Heavy and light chain variants of an antibody Fv against a homing endonuclease

The target is a homing endonuclease from Caudoviricetes, or possibly one domain of it, with the sequence: MIVFRIEHPNGDGVWFKRDGTSRKAFIKDFVDNDIKGWLSCCKEYSYLRKYFSKTEWSKYSNKGCVISVYSAKDVKQYYDRSKNHTHLIFHPETAKLIKQLKI

The starting Fv, numbered sequentially along each chain, is: VH: QVQLVQSGAEVKKPGASVKVSCKASGYIIGEYRMNWMRQAPGQGLEWMGWILGPVDLTTYADKFQGRVTFTLDTSISTAYMELSRLRSDDTAVYYCARIVSGDESALDYWGQGTLVTVSS VL: DVVMTQSPLSLPVTLGQPASISCRSSQSLSENNGNDYLHWYLQKPGQSPQLLIYLVSNRFSGVPDRFSGSGSGTDFTLKISRVEAEDVGVYYCMQNLNHRATFGQGTKLEIK

Co-folded model of the target and the binder:
Amino acid sequence: MIVFRIEHPNGDGVWFKRDGTSRKAFIKDFVDNDIKGWLSCCKEYSYLRKYFSKTEWSKYSNKGCVISVYSAKDVKQYYDRSKNHTHLIFHPETAKLIKQLKI
Amino acid sequence: QVQLVQSGAEVKKPGASVKVSCKASGYIIGEYRMNWMRQAPGQGLEWMGWILGPVDLTTYADKFQGRVTFTLDTSISTAYMELSRLRSDDTAVYYCARIVSGDESALDYWGQGTLVTVSS
Amino acid sequence: DVVMTQSPLSLPVTLGQPASISCRSSQSLSENNGNDYLHWYLQKPGQSPQLLIYLVSNRFSGVPDRFSGSGSGTDFTLKISRVEAEDVGVYYCMQNLNHRATFGQGTKLEIK
Repeated sequence: MIVFRIEHPNGDGVWFKRDGTSRKAFIKDFVDNDIKGWLSCCKEYSYLRKYFSKTEWSKYSNKGCVISVYSAKDVKQYYDRSKNHTHLIFHPETAKLIKQLKI
Repeated sequence: QVQLVQSGAEVKKPGASVKVSCKASGYIIGEYRMNWMRQAPGQGLEWMGWILGPVDLTTYADKFQGRVTFTLDTSISTAYMELSRLRSDDTAVYYCARIVSGDESALDYWGQGTLVTVSS
Repeated sequence: DVVMTQSPLSLPVTLGQPASISCRSSQSLSENNGNDYLHWYLQKPGQSPQLLIYLVSNRFSGVPDRFSGSGSGTDFTLKISRVEAEDVGVYYCMQNLNHRATFGQGTKLEIK
């Protein structure tokens, strides 16, 4: 399954580092060990583009963030209680980075 | 409002190539996967593949791999499908259609279709 | 490739009566994300296809509630509770699992 994720150049998420040290209100709902080590994503690029405001996209572009395209084996839904919203999550250990797109 | 307007009908000889255009309005063309389908006379729909900008990321159906090329010109909001080494069984109406704005992967807007006739 | 098989291929229906169209896939359309990637399109005579139902059971904007979809895994059904004259056309199921689409053969609905 192809998935799209906004990342810093080093692979960290915009809310959450790969080692789990960055904190956002969204990430506070990741206390469940069943999803520890999973990364958020979108199935469609168009949906990812809609997820953030124009101001937020400008901020991420200024920080050198990219859109990473993964071929992911393990993908599941995650309910984000803080936003009352369901996200996709994928496991990076079974995923392959295909390409990175400039913002 | 989203609209997809395709180029006019074409008549080609076997062995030639055809390039069909699909001009988008009402959204940013490179942010949505653009799919291409065809429909031979009296037959069903057949998926040919898709293209995504801002970098030309493409996927082609196996049947068309090596004969079809998708391109995108974001400056004029236009997608292109080029099919080479045409045969009589490539006679069909060709459609462009975009993916919905969510993660559903359905096709919400379709072009009007372009008839390509391949005859000797 | 995932093969999509529709039944019946021709469906004559009396106006005002129900209609049912079956769609079967050669492999499961379920992803671990909880969705089944199966969609329904209607191509009215002389028109481009139009989206009818997405992700099995969700009606697209403007689609009348007499249209409903159901199913999971490999077996899916489109139902029309009361067929109207404007429902004439060819119905296609489409899978879009892993960003690679295939269509069923189509079901031609006609008023008898």

All structures and changes in binding described here are computed predictions, and none has been measured.

The first trial combines H:Y32H/H:L52Y/L:G34T (H: and L: mark the binder's heavy and light chains, and target residues have no prefix). The combination is expected to hurt badly. In the starting design, H:Y32 rests against S46, H:L52 lies against the rings of F4 and Y45, and L:G34 grazes Q77. The variant cannot be placed on the target with confidence, so its contacts are unknown and the loss cannot be assigned to one mutation.

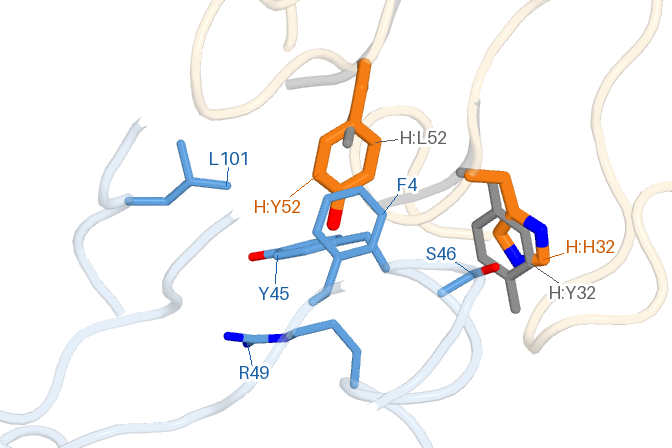
H:L52Y/H:Y32H overlaid on the earlier pose near F4, Y45 and S46, with old side chains in gray, new ones in orange and target residues in blue. Throughout, dashed lines are the polar contacts of just the one model drawn; the text counts only contacts that most of the models share.

The single mutation H:S101W is also expected to hurt severely. This serine in CDR-H3 only brushes S46, Y47 and K50 on a target helix. A tryptophan could in principle enlarge such a light contact, but no reliable complex emerges, which suggests that there is too little room for an indole ring.

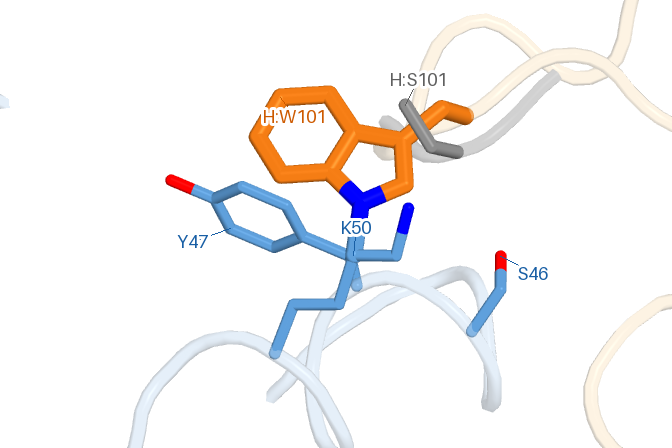
H:S101W beside target residues S46, Y47 and K50.

Next comes H:L57F, with a large predicted loss in binding. The CDR-H2 leucine makes only a glancing contact with V69, and the phenylalanine variant has no dependable pose. Both side chains are hydrophobic, so shape or size may be responsible, although so slight a contact does little to explain the result.

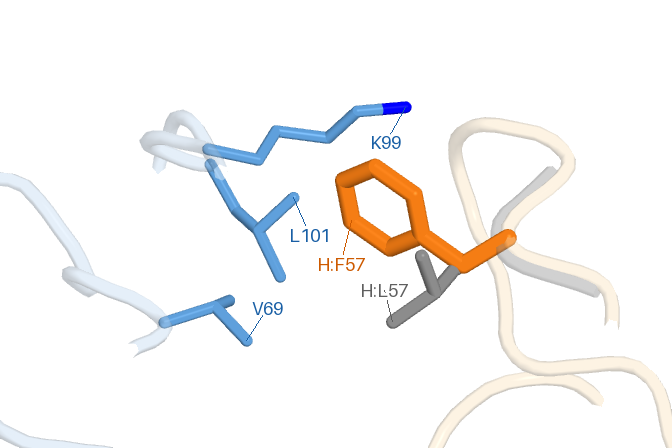
H:L57F overlaid on the earlier pose near V69, K99 and L101.

H:E31Y/H:D103N/L:H99D is expected to make little difference, and the starting design is retained. H:Y31 keeps the packing on Y45 and R49 and the backbone hydrogen bond with S46, while a hydrogen bond to R49 replaces the salt bridge. H:N103 no longer packs against C42 but still bonds to the backbone of K43 and E44, suggesting that these bonds do not require a charged side chain. L:D99 shifts its hydrogen bond from the backbone of K43 to that of I2 and forms a salt bridge with K43, as L:E31 loses its own. Elsewhere, L:Y37 reaches M1, and the positive charge of H:R33 comes close to that of K43. Gains and losses appear to cancel.

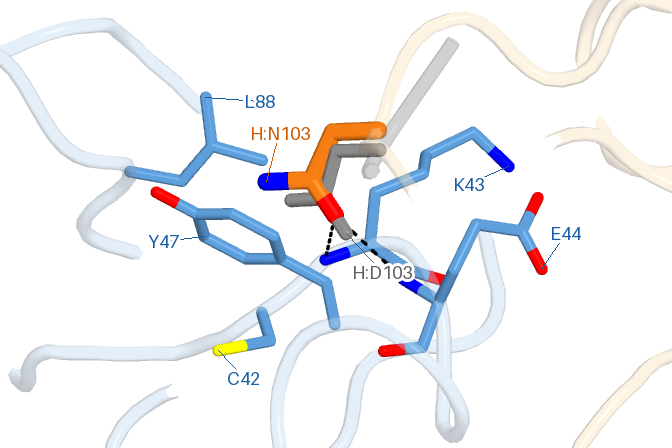
H:D103N with target residues C42, K43, E44 and Y47.

Tried alone, H:Y32H is expected to hurt greatly. The tyrosine packs against S46, and with the smaller, more polar histidine the binder has no trustworthy placement. This mutation is therefore enough to produce a loss like that of the first trial, though it does not show that the other two mutations there are harmless.

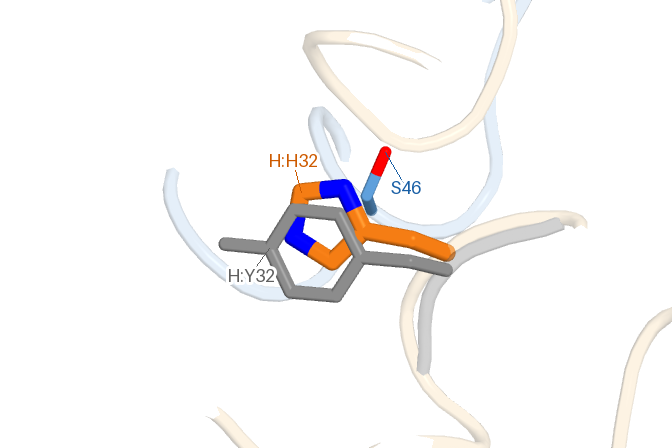
H:Y32H overlaid on the earlier pose beside S46.

For H:E31K/H:I99R/H:D103Y, the prediction is a steep drop in binding. Beforehand, H:E31 pairs with R49, H:I99 lies against E44, and H:D103 hydrogen bonds to the backbone of K43 and E44. The new contacts cannot be modelled reliably. A lysine might be repelled by R49, and arginine and tyrosine might crowd the loop holding E44, but these effects cannot be separated.

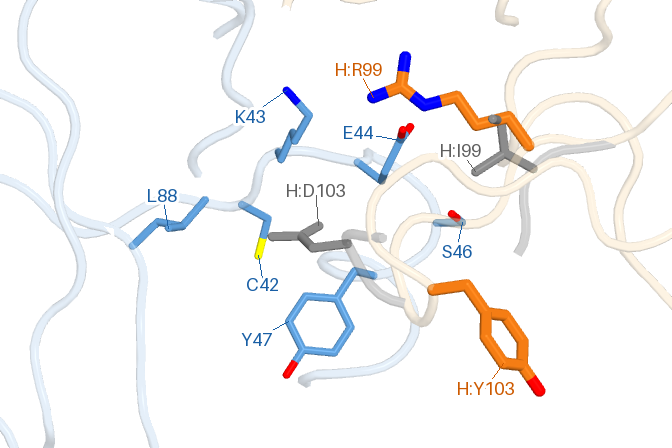
H:D103Y/H:I99R overlaid on the earlier pose near C42, K43, E44 and Y47.

The pair H:S105N/L:H99I is expected to hurt substantially. H:S105 hydrogen bonds to E44, while L:H99 contacts I2 and K43 and bonds to the K43 backbone. No convincing pose is found for the variant. Unlike histidine or the aspartate tried earlier, isoleucine cannot make a side-chain hydrogen bond, which is one possible cause. A poor fit of the longer asparagine beside E44 is another.

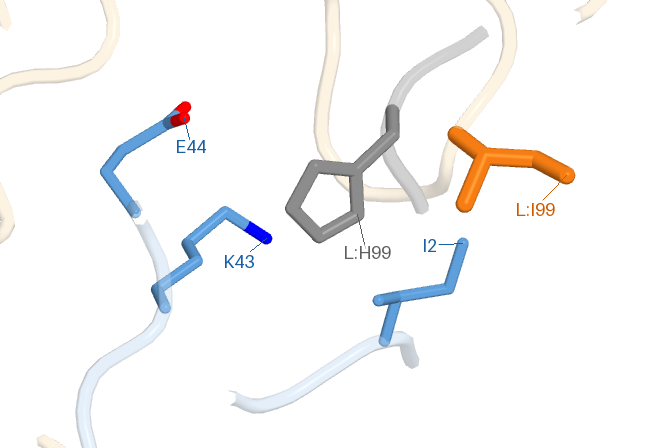
L:H99I overlaid on the earlier pose near I2, K43 and E44.

With H:R33H/L:E31D, binding is expected to suffer heavily. Both original residues form salt bridges, H:R33 with E44 and L:E31 with K43. Histidine is shorter than arginine and mostly neutral, and aspartate keeps the charge of glutamate with less reach. Either bridge could plausibly break, although the variant's placement is too uncertain to tell.

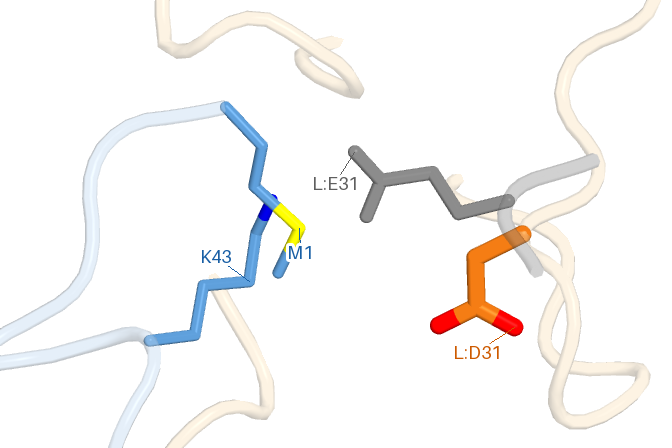
L:E31D overlaid on the earlier pose near M1 and K43.

The next trial, H:E31D/H:I99T/L:N98D, is likewise expected to hurt a great deal. It shortens the acid that pairs with R49, puts a smaller polar residue where H:I99 meets E44, and adds a charge where L:N98 skims M1 and K43. Weaker contact with R49 or E44 is a reasonable guess, but there is no reliable structure to confirm it.

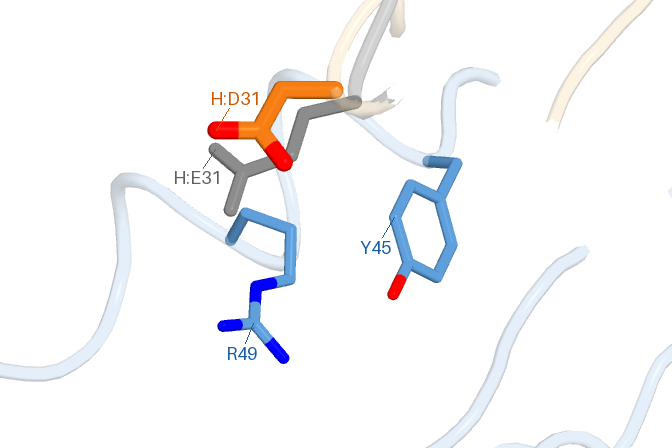
H:E31D overlaid on the earlier pose near Y45 and R49.

H:E31M/L:L97F is expected to help, and it becomes the best design so far. L:L97 has no steady contact with the target, whereas L:F97 packs against M1. H:M31 still touches R49 but gives up the salt bridge, the packing on Y45 and the backbone bond with S46. CDR-L1 also changes partners: L:E31 leaves M1 and K43 to pack against and hydrogen bond to Q77, L:N32 gains a backbone bond with Q77, and L:N33 loses contact with K76. Since the new contacts are all on the light chain, the phenylalanine is the likelier source of the gain, but neither mutation is tested alone.

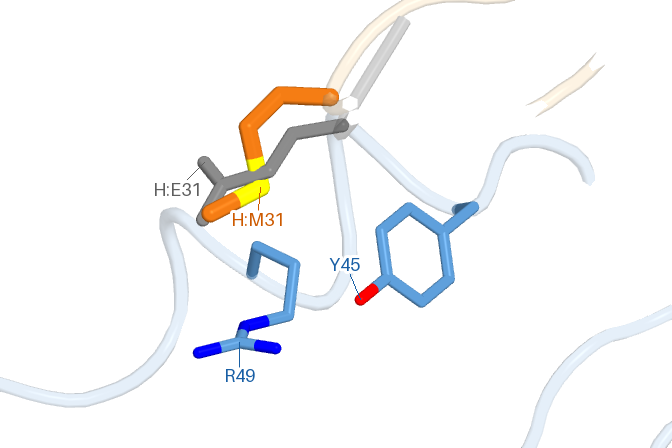
H:E31M beside target residues Y45 and R49.

On this background, H:R33L/H:L52D/L:N32E is expected to hurt sharply. The mutations remove the arginine that pairs with E44, put an acid where leucine meets F4 and Y45, and replace an asparagine that contacts K76 and Q77. The complex is no longer predicted with confidence. Losing a salt bridge and burying a carboxylate against aromatic rings would both be costly, and either could account for the result.

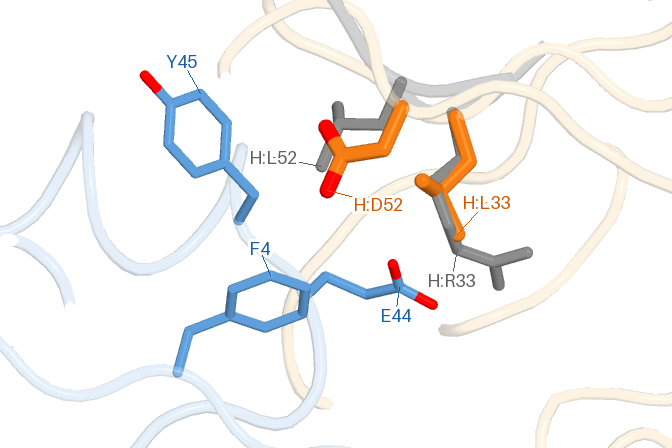
H:L52D/H:R33L overlaid on the earlier pose near F4, E44 and Y45.

H:G30L/H:S105R/L:N32M also brings a large expected loss. H:G30 makes no lasting contact, H:S105 now hydrogen bonds to both K43 and E44, and L:N32 lies against K76. The variant gives no credible pose. An arginine in place of the serine would bring bulk and positive charge next to K43, though replacing the glycine or the asparagine could also disturb a binder loop.

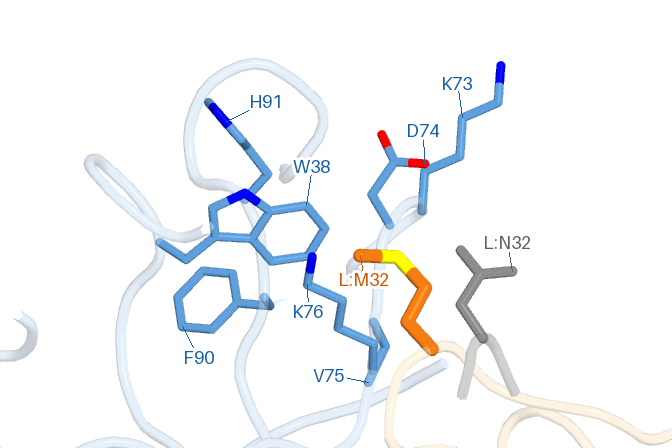
L:N32M overlaid on the earlier pose near K73, D74, V75 and K76.

The combination H:M31E/L:E31M/L:G34V is expected to help and is carried forward as the best design so far. Back as glutamate, H:E31 recovers the packing on Y45 and the backbone bond with S46. L:V34 packs against Q77, which the glycine only grazes, and L:N35 gains a hydrogen bond to the same residue. In exchange, L:M31 gives up the glutamate's contacts with Q77 and just reaches V75, and L:N32 loses its backbone bond. On the heavy chain, H:V55 meets V69 and H:R33 comes near the like charge of K43. Better packing on Y45 and Q77 may outweigh the losses, but the share of each mutation is unknown.

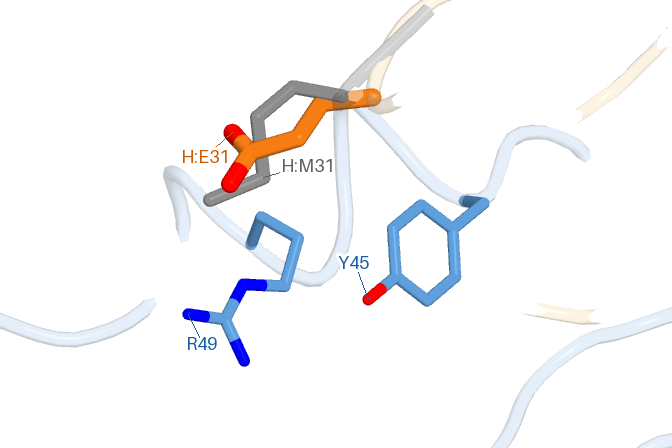
H:M31E beside target residues Y45 and R49.

Introducing H:R33F/H:L57Y is expected to hurt badly. H:R33 pairs with E44 despite its closeness to K43, and H:L57 lightly touches F4 and V69. The variant's position on the target is unresolved. Phenylalanine would remove any repulsion from K43 but also the salt bridge, while tyrosine puts a ring where H:L57F alone is already strongly unfavorable, so both mutations are suspect.

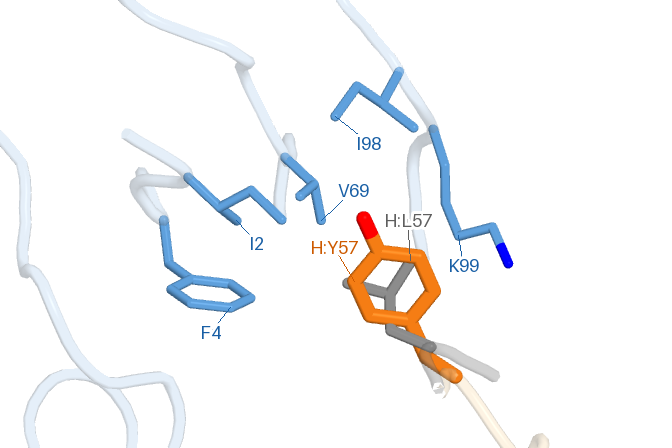
H:L57Y overlaid on the earlier pose near I2, F4 and V69.

For L:N32I/L:Y37L, predicted binding falls far below that of the best design so far. L:I32 loses the asparagine's packing on K76 and only brushes V75, while L:L37 contacts K43 as the tyrosine does. L:N98 gains contact with M1, and L:H99 a hydrogen bond to the I2 backbone. The lost K76 contact or the missing ring and hydroxyl may matter, but these modest changes do not explain so large a drop.

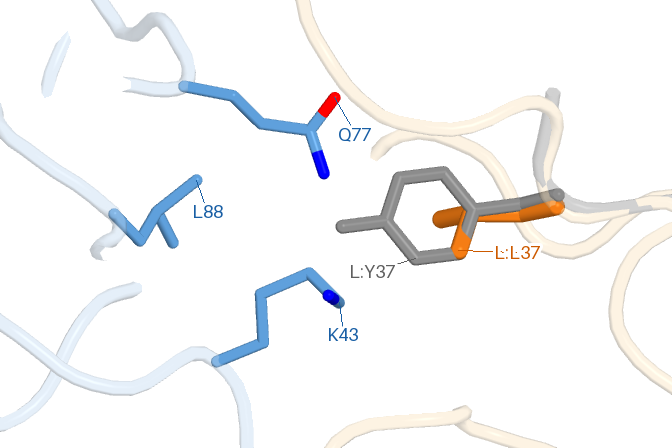
L:Y37L with target residues K43, Q77 and L88.

H:P54S, on its own, is expected to help and gives a new best design so far. The serine packs against Y45 just as the proline does, and the neighboring H:V55 gains contact with F4. Proline restricts the backbone, so its removal may let CDR-H2 settle more closely against these aromatic residues. On that reading, the benefit comes from loop shape more than from the serine's own contact.

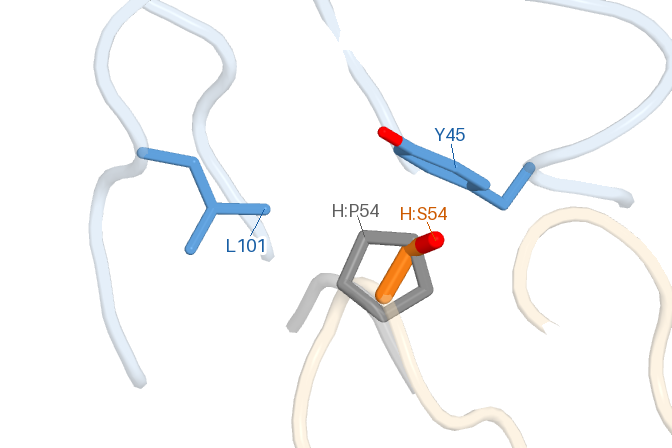
H:P54S beside target residues Y45 and L101.

L:M31L/L:H99D is expected neither to help nor to hurt appreciably, and it is not kept. In the best design so far, L:M31 has come to lie against M1, V75, K76, Q77 and L88, whereas the branched leucine retains only V75. L:D99 trades the histidine's contacts with K43 for packing on M1 and a bond to the I2 backbone. Meanwhile, H:R33 adds packing on E44 and a bond to the K43 backbone, and H:W50 meets I2. These additions may offset the lost methionine contacts.

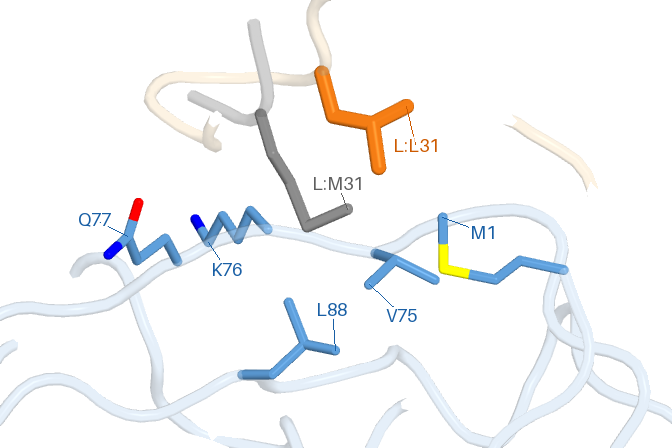
L:M31L among target residues M1, V75, K76, Q77 and L88.

The best design overall carries H:P54S/L:E31M/L:G34V/L:L97F. It is predicted to bind far better than the starting design, with moderate confidence in the modelled interface. Its sequence is: VH: QVQLVQSGAEVKKPGASVKVSCKASGYIIGEYRMNWMRQAPGQGLEWMGWILGSVDLTTYADKFQGRVTFTLDTSISTAYMELSRLRSDDTAVYYCARIVSGDESALDYWGQGTLVTVSS VL: DVVMTQSPLSLPVTLGQPASISCRSSQSLSMNNVNDYLHWYLQKPGQSPQLLIYLVSNRFSGVPDRFSGSGSGTDFTLKISRVEAEDVGVYYCMQNFNHRATFGQGTKLEIK

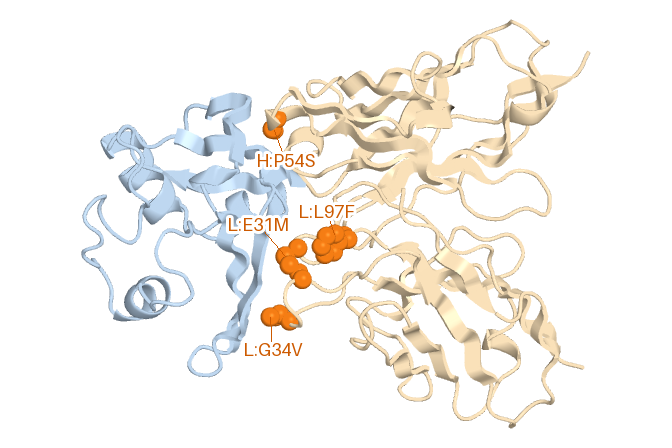
The whole final complex, with the target in pale blue, the binder in pale orange and side chains that differ from the start as orange spheres.

The predictions favor a binder that surrounds the target loop at K43 and E44 with well-fitted polar groups. H:R33 supplies a long positive side chain for E44, H:S105 a small hydroxyl that bonds to both residues, and H:D103 a short acceptor for their backbone, while H:I99 and L:Y37 add packing. L:H99 bonds to the K43 backbone, and the backbones of L:N96 and L:F97 also bond to K43. Asparagine in place of H:D103 and aspartate in place of L:H99, both still able to hydrogen bond, appear tolerable in the combinations tried.

Along the helix from Y45 to K50 and the nearby F4, the favored residues are tyrosine at H:Y32, aliphatic side chains at H:L52, H:V55 and H:L57, and small ones at H:S54 and H:S101, the latter bonding to K50 in the final model. H:E31 pairs with R49 there, although variants with tyrosine or methionine suggest that this bridge is dispensable. Around M1, V75 and Q77, the predictions favor hydrophobic side chains at L:M31, L:V34 and L:F97, each introduced alongside other mutations, with L:N35 and L:Y37 hydrogen bonding to Q77.

The clearest mutations to avoid are H:Y32H, H:S101W and H:L57F, each expected to hurt greatly by itself. Every combination that replaces H:R33, H:L52, H:I99, H:S105, L:N32 or L:Y37 is also strongly disfavored, so the predictions support keeping these residues, even though their individual contributions remain unresolved.